# Fitting a nanobody to a DsrE family protein

The target is a DsrE family protein from Bacillota. Its site spans helices, strands and loops, mixing hydrophobic side chains with lysines and glutamates. Every structure and outcome here reflects a computer model's reading of the interface, with nothing measured in a laboratory.

Target sequence: MSNKVLIIIATGEKEKALTGFFFAINSLKNEWFESVKVVLMGPSENLMANNQELQELTSDIFKYESPFACRFIAENNGLSENLVGQGYEVEYVGPIIATFIKAGYLPMVY

Starting nanobody: QVQLQESGGGLVQAGGSLRLSCAASGNTLIFNAMGWYRQAPGKEREFVASILRSGNAEYADSVKGRFTISRDNAKNTVYLQMNSLKPEDTAVYYCAVGESYRLRRESRVDYWGQGTQVTVSS

Numbering is sequential along each chain, and residues belong to the binder unless marked as the target's. Each design modifies the template, the best design so far.

## The binding loops and the target's helices

Design 1 is L29->V + Y101->L. In CDR1, L29 rests against target I96; in CDR3, Y101 lies against target L28 and Y64 and hydrogen-bonds to the former's backbone. Predicted affinity decreases sharply, and no reliable pose emerges. Leucine cannot supply tyrosine's hydroxyl bond, a plausible cause, though the changes are not separated.

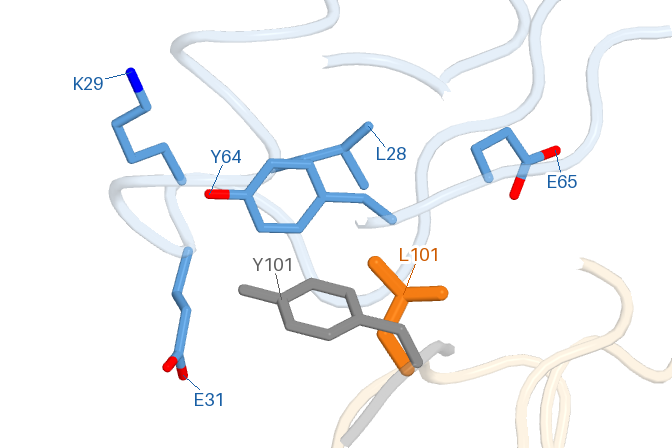
Y101->L near target L28 and Y64, with the old side chain gray, the new one orange and target residues blue. In every panel, a dashed line is a polar contact in that particular model; the text counts only contacts that most of the models share.

Design 2 is F31->Y + S54->G + E99->R + S100->W. F31 grazes target K37, S100 grazes target E34 and S35, and S54 hydrogen-bonds to target F62 and S66. E99 forms a salt bridge with target K4 and hydrogen bonds with target K37 and Y105. The result is a large decrease in predicted affinity. The pose is uncertain, but arginine near two target lysines may be repelled.

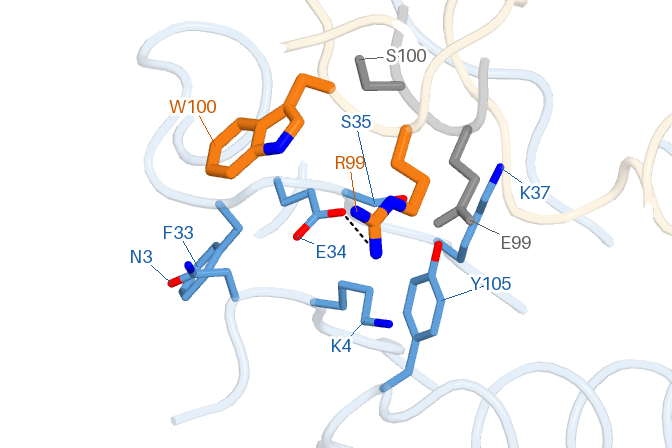
E99->R + S100->W beside target K4, E34, S35 and K37.

Design 3, L29->V + S54->T, alters the contact with target I96 and the hydrogen bonds to target F62 and S66. Predicted affinity increases, making this the template. V29 meets target F68, I96 and T99, T54 packs against target F62 and E65, and S100 settles against target S35. Compact, branched valine may fit the hydrophobic patch better, although threonine could also contribute.

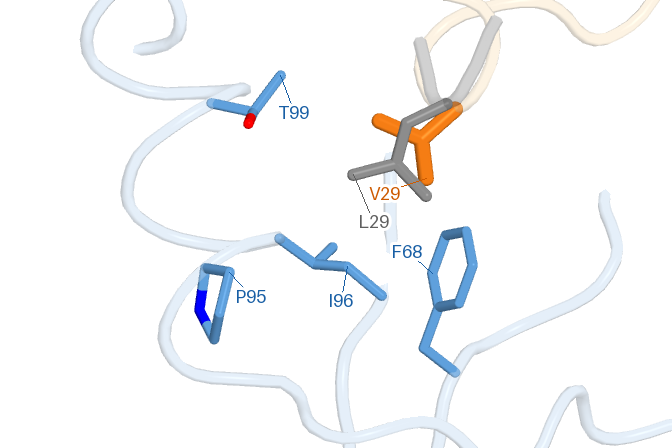
L29->V among target F68, I96 and T99.

## The acidic loop and the hydrophobic patch

Design 4 is S100->D + R102->K. S100 touches target S35, while R102 forms a salt bridge with target E31. Predicted affinity is essentially unchanged, and the template stays. D100 touches target E34 and S35, K102 trades the salt bridge for a hydrogen bond to target E34's backbone, and R108 packs against that glutamate. Gains and losses perhaps cancel.

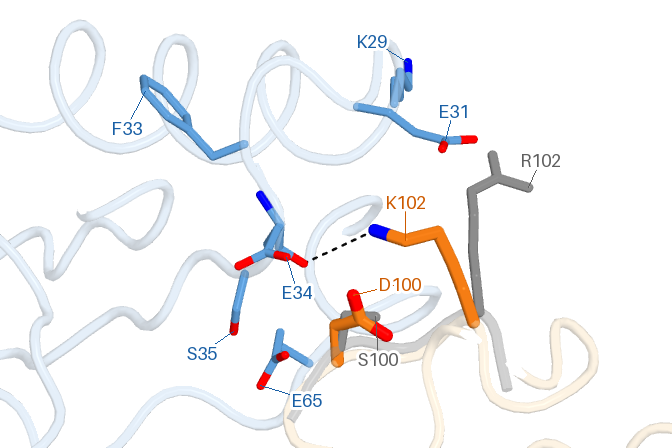
S100->D + R102->K near target E31, E34 and S35.

Design 5 is I30->L + R102->L. I30 touches target F100 and bonds through its backbone to target K37; R102 pairs with target E31. An increase in predicted affinity carries both changes forward. L30 keeps the backbone bond and covers target T99, F100 and A103, while L102 still touches target E31. Broader hydrophobic packing may outweigh the lost salt bridge.

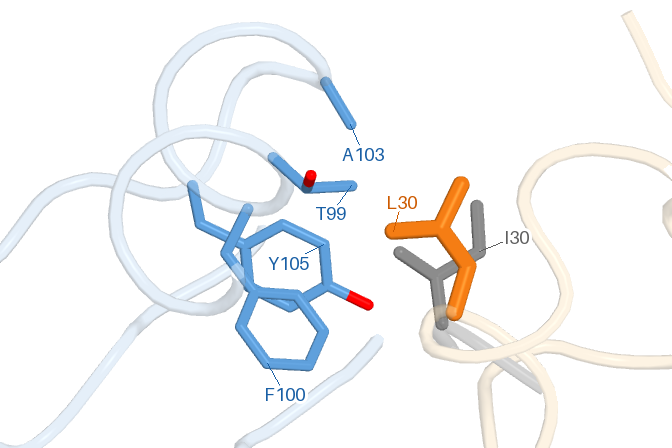
I30->L beside target T99, F100 and A103.

Design 6, Y101->R + R108->S, replaces residues lying against target L28 and Y64, and target E34, respectively. Predicted affinity decreases steeply, leaving no dependable pose. Flexible, charged arginine is probably a poor substitute for the tyrosine ring, though losing R108 may matter too.

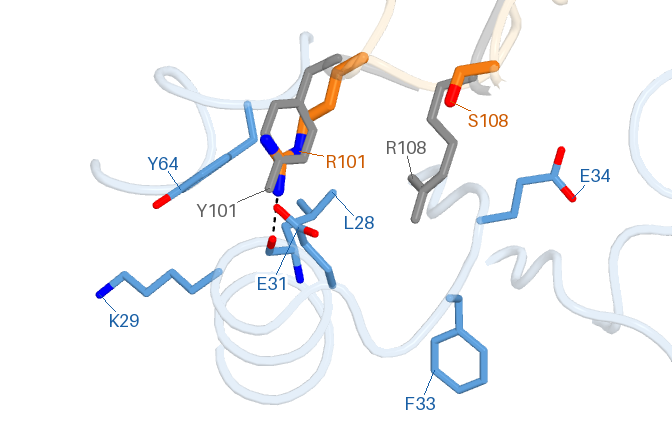
Y101->R + R108->S near target L28, E34 and Y64.

Design 7 is V29->Y + R53->Y + Y101->W + R105->H. V29 occupies the patch around target I96, and Y101 contacts target L28 and Y64. R53 and R105 form salt bridges with target E89 and E31, respectively. Predicted affinity decreases greatly, and the binder cannot be placed with confidence. Added bulk and lost charge are both plausible causes.

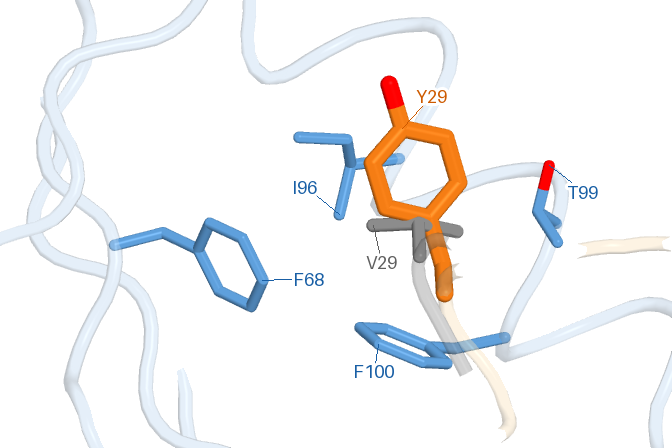
V29->Y among target F68, I96, T99 and F100.

## The polar surface around target E65 and E89

Design 8 is N27->Y + N32->P + R53->Y + S100->T. N27 brushes target T99, N32 hydrogen-bonds to target Y64 and E65, R53 pairs with target E89, and S100 touches target S35. A large decrease in predicted affinity follows, without a credible pose. Among several possible costs, proline lacks asparagine's hydrogen-bonding side chain and constrains the loop.

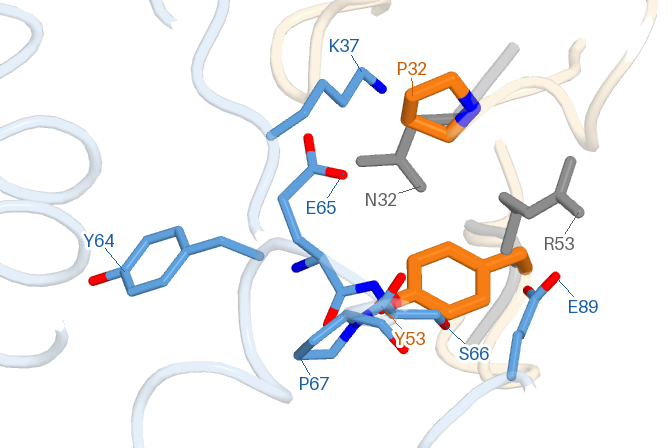
N32->P + R53->Y, laid onto the template's pose, near target Y64, E65 and E89.

Design 9 takes just R53->Y + S100->T, at the contacts with target E89 and S35. Again predicted affinity decreases sharply and the pose is unresolved, so this pair suffices for the damage. Losing the salt bridge is a likely reason, but threonine's extra methyl group could also crowd the interface.

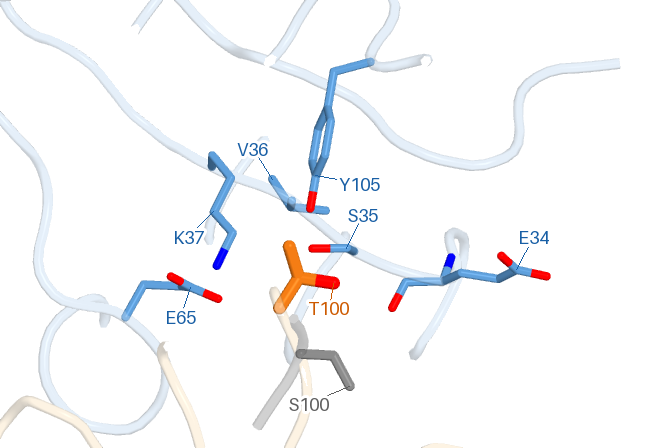
S100->T, laid onto the template's pose, beside target E34, S35 and K37.

Design 10 is L30->Y + L52->Y + R53->N + R105->S. L30 lies against the helix bearing target F100, L52 touches target Y64, and the arginines pair with target E89 and E31. Predicted affinity decreases heavily. With no trustworthy pose, crowding by the rings cannot be distinguished from the loss of charge pairing.

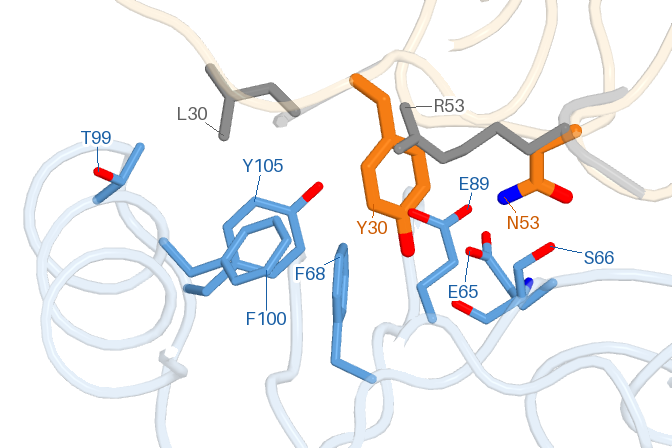
L30->Y + R53->N, overlaid on the template's pose, with target E89, T99 and F100.

Design 11 is N32->W + S100->Q. N32 bonds to target E65 and the backbone of target Y64, while S100 meets target S35. Predicted affinity shows a steep decrease, and placement is uncertain. Both replacements are larger, suggesting limited room at one or both positions.

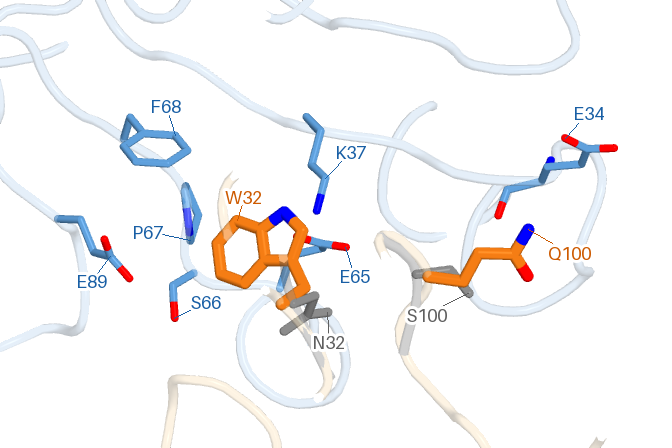
N32->W + S100->Q, overlaid on the template's pose, near target E34, K37 and E65.

## The rim near target F62 and K63

Design 12 is V29->P + N56->L + S100->L + R105->K. V29 contacts target F68, I96 and T99, and N56 skims target F62 and K63. S100 touches target S35, and R105 pairs with target E31. Predicted affinity decreases greatly, with no reliable complex to inspect. Proline may distort CDR1, or leucine may overfill serine's space.

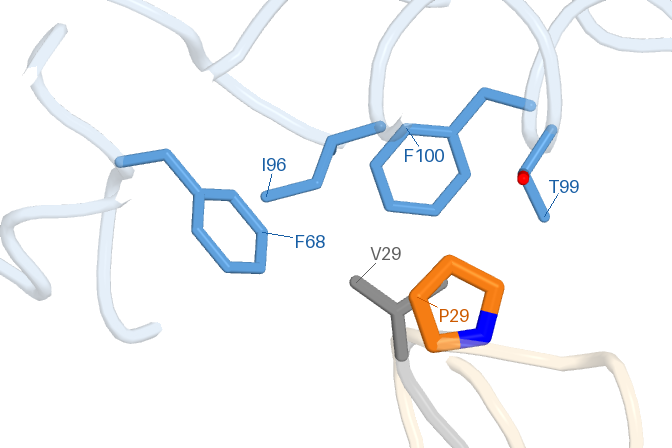
V29->P, laid onto the template's pose, among target F68, I96 and T99.

Design 13 is F31->I + T54->S + N56->R + G98->A. F31 grazes target K37, T54 rests on target F62 and S66, N56 skims target F62 and K63, and G98 has no consistent contact. Predicted affinity increases, and this becomes the template. I31, S54 and R56 touch the same partners only lightly, and A98 gains none. Elsewhere, N27 settles against target T99 while L52 stops packing against target Y64. These contacts do not explain the gain.

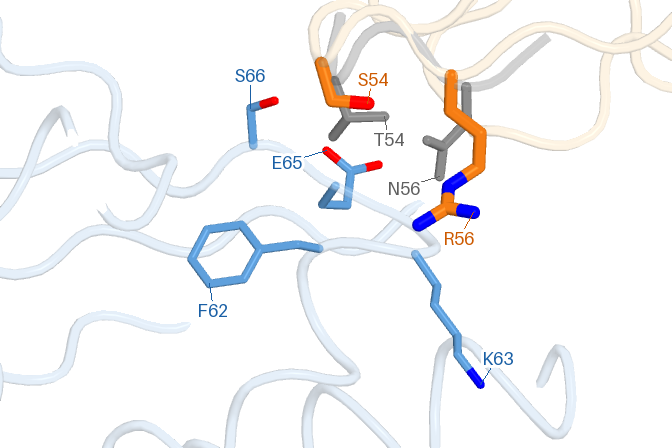
T54->S + N56->R near target F62, K63 and S66.

## CDR3 around target E31 and K4

Design 14 is I31->F + R56->N + L102->R + S107->E. I31 brushes target K37, R56 brushes target F62 and K63, L102 lies against target E31, and S107 lacks a steady partner. Predicted affinity decreases, so the template stands. R102 regains its salt bridge with target E31, and the other contacts are unchanged. The cause is unclear, but an added salt bridge evidently does not guarantee improvement.

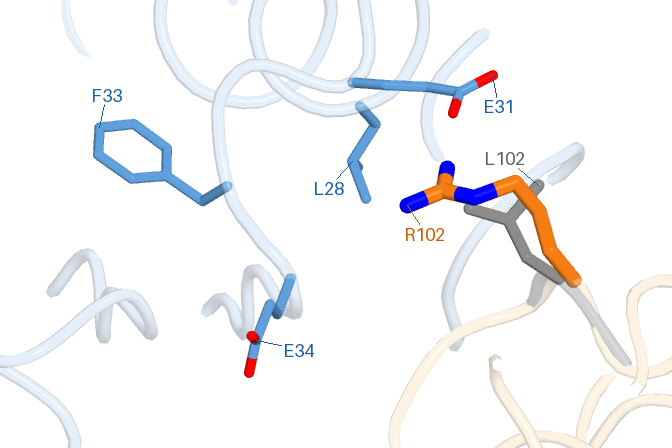
L102->R beside target L28, E31 and E34.

Design 15 is Y101->H + L102->G. Y101 contacts target L28 and Y64, and L102 contacts target E31. The decrease in predicted affinity is large. H101 still touches target L28 and bonds through its backbone to target E65, but loses tyrosine's hydrogen bond and the packing against target Y64. G102 has no steady contact. Nearby, S100 replaces N32 in bonding to target E65, R53 meets target S66, and R108 stops packing against target E34. A smaller ring beside flexible glycine may let the loop shift.

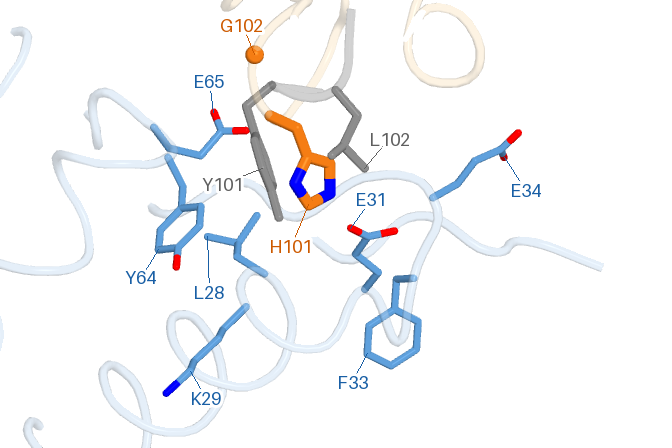
Y101->H + L102->G near target L28, E31, Y64 and E65.

Design 16 is E99->D + S100->G. E99 links target K4, K37 and Y105, while S100 lightly touches target E34, S35 and E65. Predicted affinity decreases sharply. D99 keeps the salt bridge and makes backbone bonds to target S35 and K37, and D110 also pairs with target K4. However, the bond to target Y105 disappears, as does R108's bond to target E34. Aspartate may be too short, and glycine may loosen the loop.

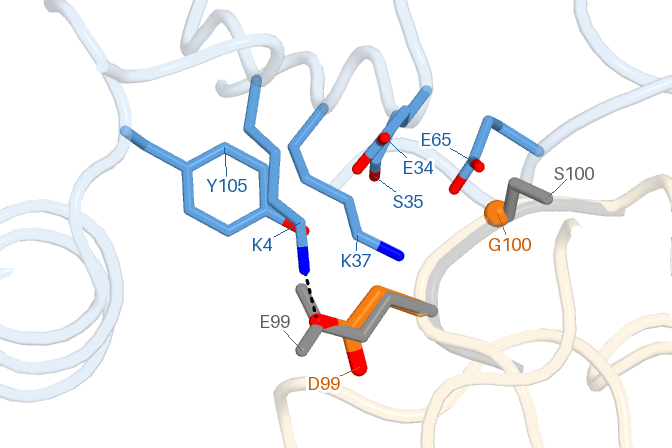
E99->D + S100->G beside target K4, S35, K37 and Y105.

Design 17, E99->I + L102->H, alters the same links to target K4, K37 and Y105, plus the packing against target E31. Predicted affinity decreases by a wide margin. I99 instead touches target E34 and makes a backbone bond to target S35, while H102 hydrogen-bonds to target E31. L30 and N32 lose their hydrogen bonds, and R53 approaches the like charge of target K37. Removing glutamate plausibly lets the whole binder slip, though histidine's part is not isolated.

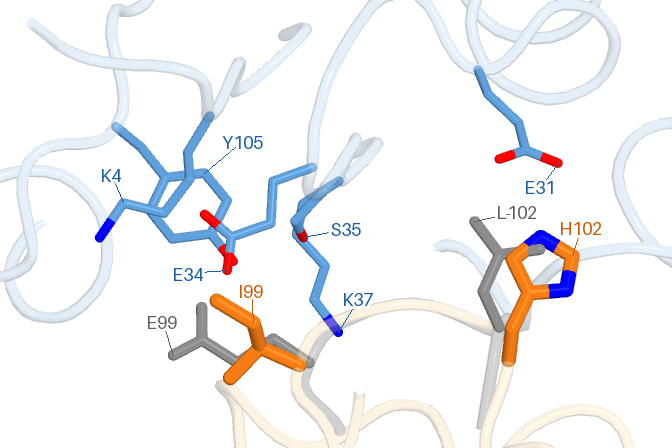
E99->I + L102->H near target K4, E31, E34 and S35.

## The interface as a whole

Design 13 is the best overall, with predicted affinity far above the start. Its net changes are L29->V + I30->L + F31->I + N56->R + G98->A + R102->L, position 54 having returned to serine.

Final nanobody: QVQLQESGGGLVQAGGSLRLSCAASGNTVLINAMGWYRQAPGKEREFVASILRSGRAEYADSVKGRFTISRDNAKNTVYLQMNSLKPEDTAVYYCAVAESYLLRRESRVDYWGQGTQVTVSS

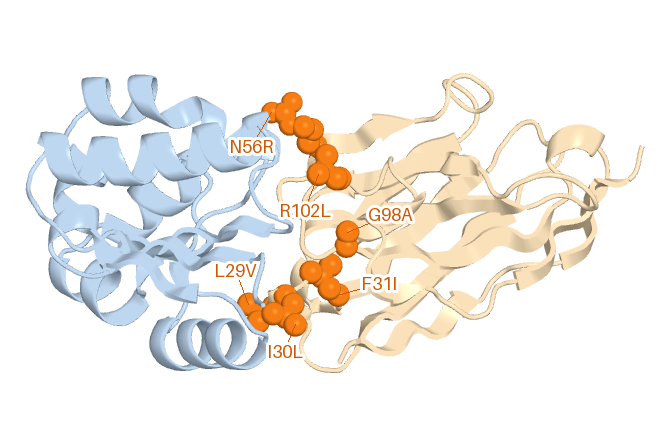
The final complex, with the target pale blue, the binder pale orange and side chains that differ from the start as orange spheres.

The predictions favor modest aliphatic side chains on the hydrophobic patch: V29 against target F68, I96 and T99, and L30 against target T99, F100 and A103. They also favor keeping the polar network, with E99 reaching target K4, K37 and Y105, N32 bonding to target Y64 and E65, and R53 and R105 facing target E89 and E31. Y101 supplies a ring and a hydroxyl near target L28 and Y64, R108 rests against target E34, and leucine serves at binder position 102.

Designs fare poorly when they put tyrosine at binder positions 29 or 30, proline in CDR1 or large residues at 100, or replace N32, R53, E99, Y101 or R105. Because these changes come in combinations, each warning is an inference. Overall, the predictions favor small adjustments of shape around a preserved set of polar contacts.